Biochemist: The target is an Mth938 domain-containing protein from jawed vertebrates, possibly just one domain of it, and the binder is a nanobody.

Target sequence: MSSPEIISLSWGQMKVQGSTTNYKDCKVWPGGSRAWDWRETGTEHSPGVQPADVKEVVEKGVQTLVIGRGMNEALKVSPSTVEYLEKQGIDVRVLQTEQAVKEYNALVAQGVRVGGVFHSTC

Starting nanobody: EVQLVESGGGLVQAGGSLRLSCAASGFLFSNYLEGWYRQAPGKQRVVVASIFSDGKTIYANSVKGRFTISRDNAKNTVYLQMNSLKPEDTAVYYCARLELIGITPITSWGQGTQVTVSS

This is the structural model for those sequences.
């Protein structure tokens, strides 16, 4: 299964190839996407993205995982999350969300098995 | 319009080395990602190595530790140093430059250079 392209991004709205959902926060992986519901893990802007937030994407089998930490970079990413990904042998990229989406789409275009979690507001 | 020209391919014995070059010329937009791909006969084209505008690199697992991608911005040239070559590395090698319009990637391709690794 190939990674779906992110086909639009604006404040609080993201659309992913193959999905009819307009996401505020989303997870993407080779073959799919879904809403990223922070209530599932108890995530807040600080201390930020937790290993539990990325575990589902990791389990789909990815070479690279891209984290979009918000349009204004308000979402932190805990050091334990980066460590978790590195221990899995996964290249991790943590970026402002517009830059994260650009890098994600470039990797999709190259045929890399790339996944991500993206926050499209603050 | 951007033009990409690969060079440096050829015939080499297993265990040998080659260095591929990809020179970009013409009308260039802001590049985001440059890469090397290869296509063996009857197979799909697959990515081998990528280099981002900030210099970070990504490699296919099959070439990690043997191949190195690099860039010379002054010459608009991207290189692929291929060491410890194996017969399974035999393919046509293409360079590509990804440019972005908004979040949409647009890829320019070179015409390819043949690499043949004999056992």

Which site are we discussing?

Structural biologist: The target's helix from Q99 to Q110, with nearby strand residues such as I7, S8, D91 and R93. Numbering is sequential along each chain, without an antibody scheme. Every structure and outcome here is a computed prediction, unconfirmed by experiment.

Biochemist: What does Y32->T/S50->R do to the nanobody?

Structural biologist: Y32 is in CDR1 and S50 in CDR2; their contacts are unknown because the starting design has no reliable placement on the target. Predicted affinity decreases. The variant's placement is also uncertain, so contacts offer no explanation.

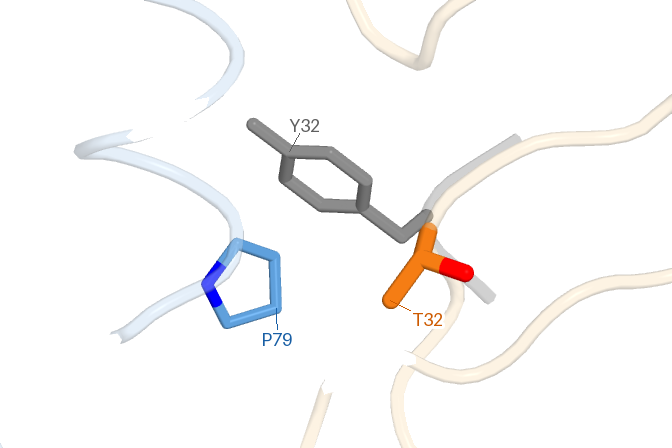
Binder Y32->T near target P79, with the old binder overlaid on the new pose, the old side chain gray, the new orange and the target blue. The close-ups each come from a single predicted structure, whose polar contacts are dashed; the text goes by what most predictions agree on, which may be fewer bonds.

Biochemist: And L98->N/L100->E?

Structural biologist: These CDR3 leucines, with no established partners, give way to an amide and an acid. The variant is less likely to bind than the start, by the model, and its position stays unresolved.

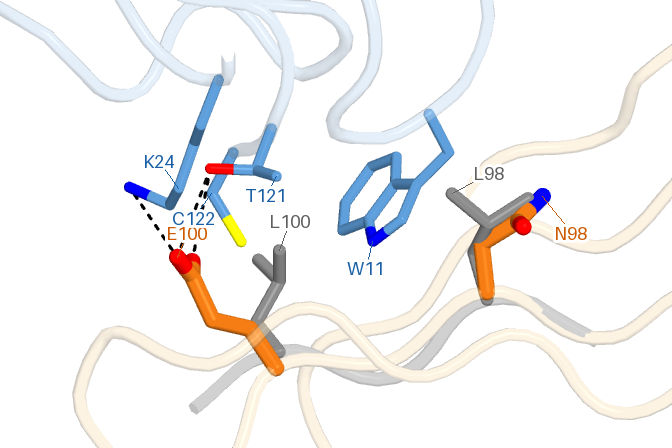
Binder L98->N/L100->E with target W11, K24, T121 and C122, the old binder overlaid on the new pose.

Biochemist: What about L33->G/G35->L/L100->Y?

Structural biologist: This moves bulk within CDR1 and puts an aromatic ring in CDR3, again where the original contacts are unknown. It is predicted to be harmful, with no dependable complex to show why.

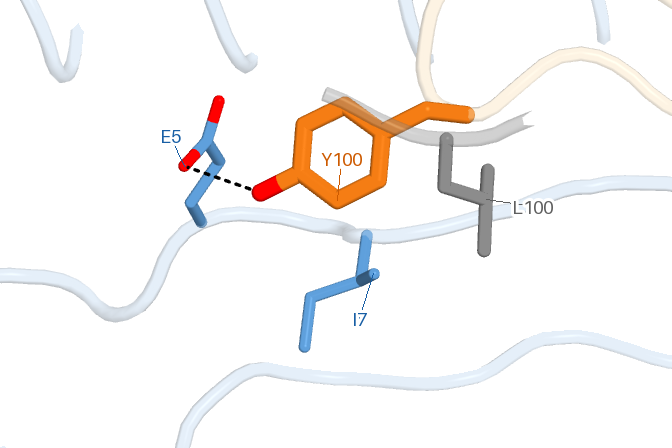
Binder L100->Y with target E5 and I7, the old binder overlaid on the new pose.

Biochemist: How does Y32->L/L98->R fare?

Structural biologist: CDR1 loses a ring and CDR3 gains a positive charge, at positions without known partners. Predicted affinity decreases relative to the start, and the model still cannot settle on an orientation.

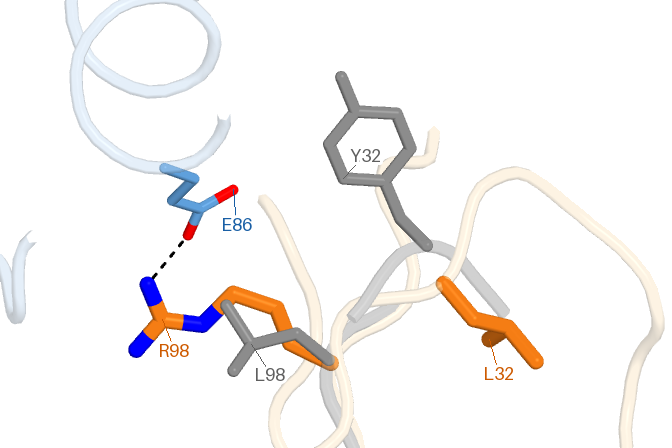
Binder Y32->L/L98->R with target E86, the old binder overlaid on the new pose.

Biochemist: And L28->I/K56->G?

Structural biologist: A CDR1 leucine becomes its isomer and CDR2 loses a lysine; neither has assignable contacts. The pair is predicted to be harmful, for no visible reason. The starting design remains the current lead.

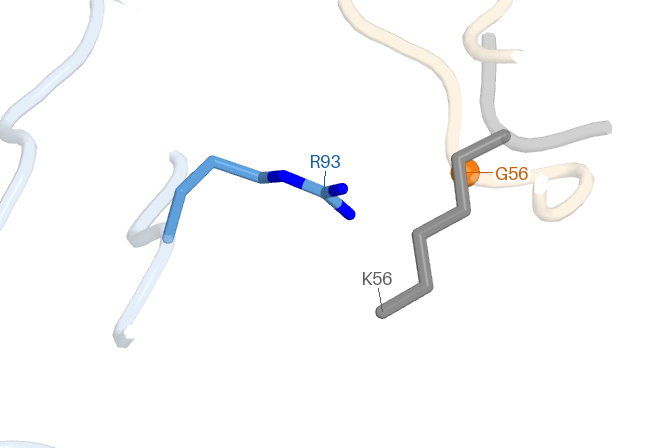
Binder K56->G with target R93.

Biochemist: What happens with Y32->N/L100->M?

Structural biologist: The tyrosine and leucine, their partners unknown, become a small amide and a flexible thioether. Predicted affinity increases, making this the current lead. The nanobody now has a credible placement, with its M100 against target K102, while its N32 makes no consistent contact. Methionine plausibly suits the hydrocarbon stretch of that lysine, but either replacement could be responsible.

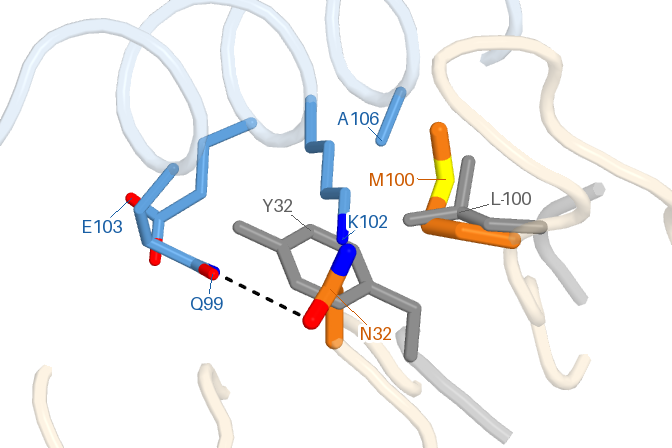
Binder Y32->N/L100->M with target Q99, K102, E103 and A106.

Biochemist: From there, what about G102->Y/P105->L?

Structural biologist: In CDR3, G102 grazes target K102, and P105 rests on target N105, A106 and A109. The variant is far less likely to bind, by the model, and loses its defined placement. Larger side chains may crowd the helix, or the loop may depend on the backbone shapes these residues allow.

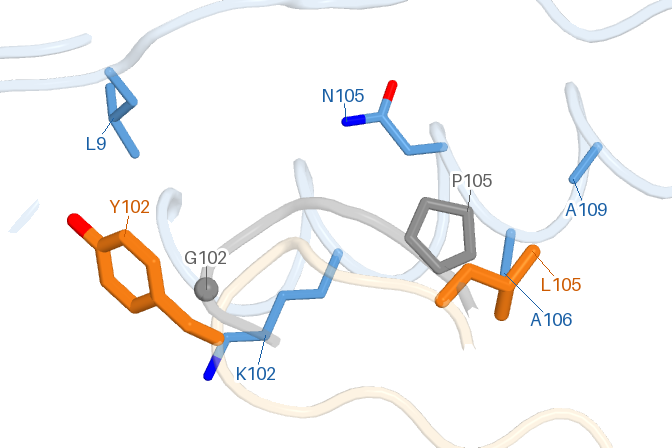
Binder G102->Y/P105->L with target L9, K102, N105, A106 and A109.

Biochemist: And L28->I/L33->V/P105->N?

Structural biologist: Binder L28 has no regular partner, L33 lies against target A106 and Q110, and P105 sits on the helix as before. The combination is predicted to be helpful and becomes the current lead.

Binder I28 remains out of contact and V33 keeps only target Q110. The binder's N105 hydrogen-bonds to the backbone of the target's N105 and touches target A106. Elsewhere, binder N31 hydrogen-bonds to target Q99, binder M100 extends to target E103 and A106, and a close approach of like charges between binder K56 and target R93 disappears. The whole interface may seat better, though no single replacement can take the credit.

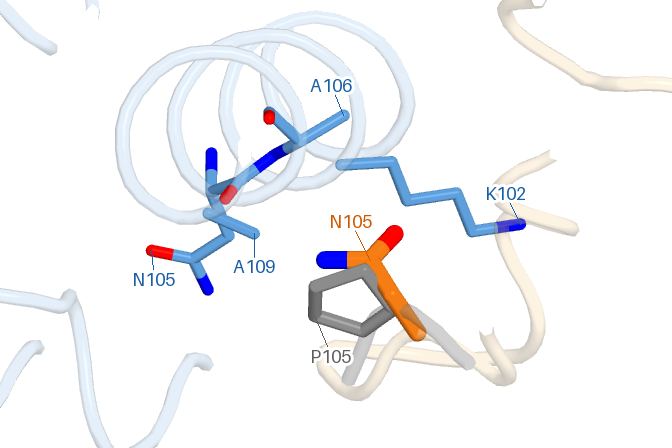
Binder P105->N with target K102, N105, A106 and A109.

Biochemist: What does V33->L/K56->G/N105->P do?

Structural biologist: Binder V33 touches target Q110, binder K56 forms a salt bridge with target D91 while leaning on R93, and binder N105 bonds to the helix backbone. Predicted affinity decreases sharply.

Leucine and proline recover their earlier contacts, and binder F52 and I58 meet target R93 and T64, respectively. However, glycine cannot form the salt bridge, binder N31 loses target Q99, and binder M100 loses target E103 and A106. Those losses probably outweigh the added packing.

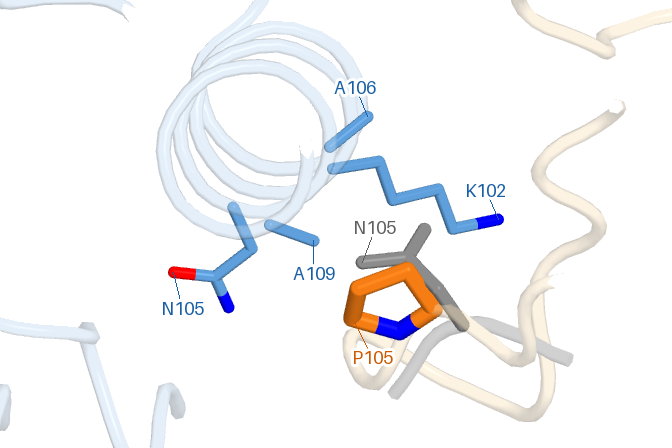
Binder N105->P with target K102, N105, A106 and A109.

Biochemist: How about S30->D/V33->L?

Structural biologist: Both are in CDR1, where S30 has no persistent contact and V33 meets target Q110. This is predicted to be very harmful, and the complex becomes uncertain. The longer leucine may fit this lead poorly, although the added negative charge could also matter.

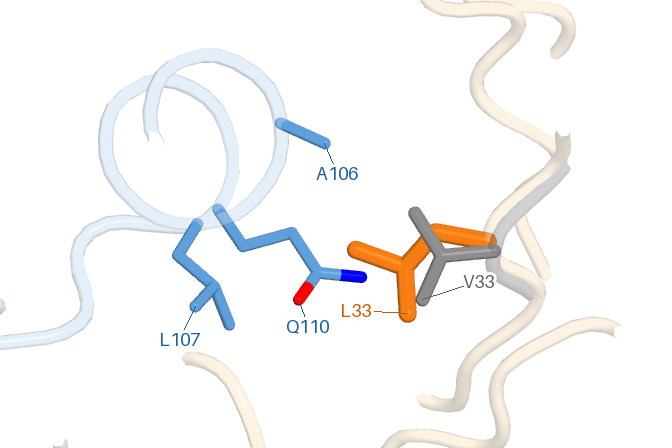
Binder V33->L with target A106, L107 and Q110, the variant overlaid on the earlier pose.

Biochemist: And just V33->L/K56->G?

Structural biologist: That changes the valine beside target Q110 and the lysine paired with target D91, while keeping binder N105. By the model, it is much less likely to bind, and no trustworthy placement emerges. The pair therefore needs no proline to do damage. Every variant restoring L33 fares badly, which suggests the smaller valine fits better, but that replacement never appears alone.

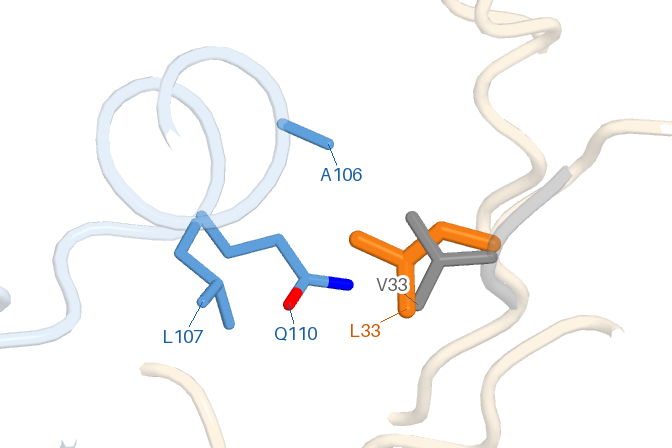
Binder V33->L beside target A106, L107 and Q110, with the variant superimposed on the earlier pose.

Biochemist: What about I58->V/G102->N/I103->V?

Structural biologist: I58 in CDR2 brushes target T64, D91 and L107, and binder G102 skims target K102. I103 in CDR3 nestles against target I7, S8 and V101, its backbone hydrogen-bonding to target N105. Predicted affinity decreases greatly.

The nanobody shifts, leaving its N102 and V103 without stable partners. Its V58 now meets target Q110, which its V33 and Y37 abandon, and its V33 and F52 move onto target K102 and A106, respectively. Shortening I103 may loosen a hydrophobic anchor, though losing the glycine could also reshape the loop.

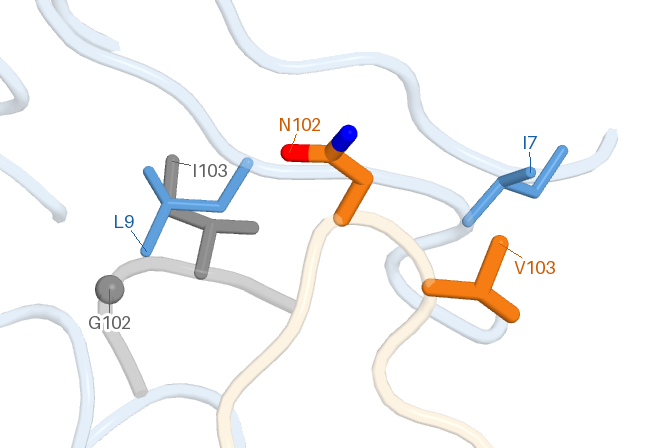
Binder G102->N/I103->V with target I7 and L9, the old binder overlaid on the new pose.

Biochemist: And N31->D/E34->M/N105->P?

Structural biologist: In CDR1, N31 hydrogen-bonds to target Q99 and E34 only just reaches target Q110; binder N105 holds the helix backbone. The set is predicted to be harmful, so the current lead stands.

Neither D31 nor M34 engages the target, and binder M100 loses target E103. Binder P105 rests on target N105 and A109, and binder Y37 gains a hydrogen bond to the backbone of that alanine. Losing the bond to Q99 is one plausible cost, since aspartate lacks asparagine's side-chain donor.

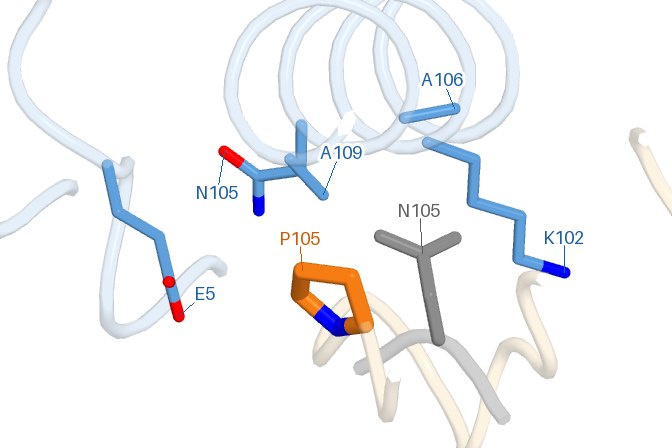
Binder N105->P with target E5, K102, N105, A106 and A109.

Biochemist: What happens with F29->S/N105->P?

Structural biologist: F29 in CDR1 has no lasting target contact, while binder N105 has its backbone partner and touches target A106. Predicted affinity increases greatly, and this becomes the current lead.

Binder S29 stays off the target, binder P105 lies on target N105, and binder V33 leaves target Q110. CDR3 gains hydrogen bonds from the I101 backbone to target K102 and from T104 to target E5. Because the same proline also appears in losing variants, its effect may depend on context. Removing the phenylalanine might let the loops settle differently, but the replacements are not separated.

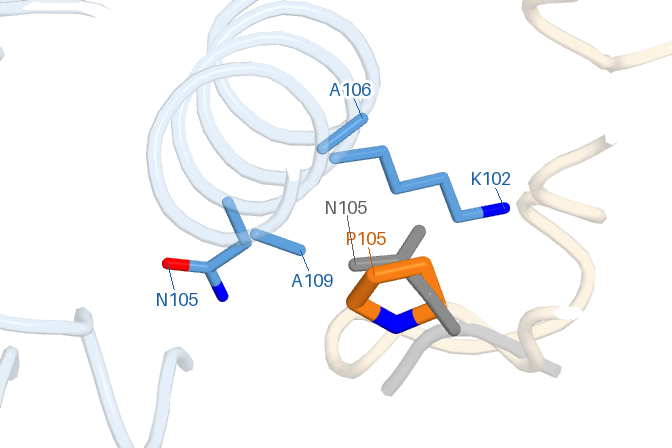
Binder N105->P alongside target K102, N105, A106 and A109.

Biochemist: And G35->Y/S50->G?

Structural biologist: G35 in CDR1 lightly contacts target Q110, and S50 in CDR2 hydrogen-bonds to it. The variant is far less likely to bind, by the model, and cannot be placed reliably. Glycine removes the bonding hydroxyl, and tyrosine probably crowds the space around that glutamine.

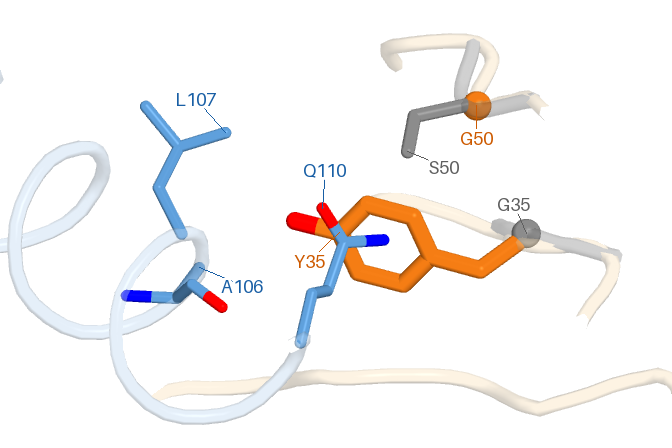
Binder G35->Y/S50->G with target A106, L107 and Q110, the variant overlaid on the earlier pose.

Biochemist: Which design comes out best overall?

Structural biologist: The one carrying L28->I/F29->S/Y32->N/L33->V/L100->M, with its original P105 restored. Its predicted affinity is far above the start's, and its interface is confidently modelled.

Final nanobody: EVQLVESGGGLVQAGGSLRLSCAASGFISSNNVEGWYRQAPGKQRVVVASIFSDGKTIYANSVKGRFTISRDNAKNTVYLQMNSLKPEDTAVYYCARLEMIGITPITSWGQGTQVTVSS

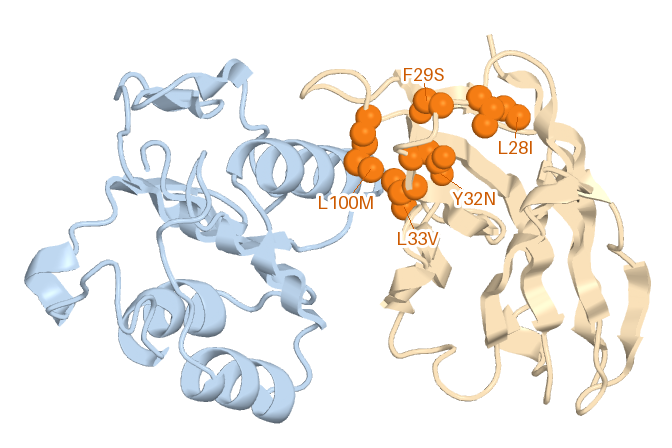
The whole final complex, with the target pale blue, the binder pale orange and side chains that differ from the start as orange spheres.

Biochemist: So what does this target want from a binder?

Structural biologist: The predictions favor a largely hydrophobic CDR3 along the helix: binder M100 across target K102, E103 and A106, binder L98 on target A106 and Q110, and binder I103 against target I7, S8 and V101. Backbone hydrogen bonds and the T104 bond to target E5 support that loop, while binder position 105 accepts proline or asparagine depending on context.

Around it, they favor neutral hydrogen-bonding groups: binder N31 for target Q99, and binder S50 and framework Y37 for target Q110. In CDR2, aromatic F52 covers target E103 and L107, acidic D54 pairs with target R93, and K56 and I58 lie against target R93 and D91, respectively. Small residues at binder 29 and 32 accompany gains without contacting the target.

The predictions argue against bulk at binder 35 or 102, returning to leucine at 33, acid at 31, shortening I103, or stripping the side chains from S50 and K56. Each of those cautions is an inference from replacements made in combination.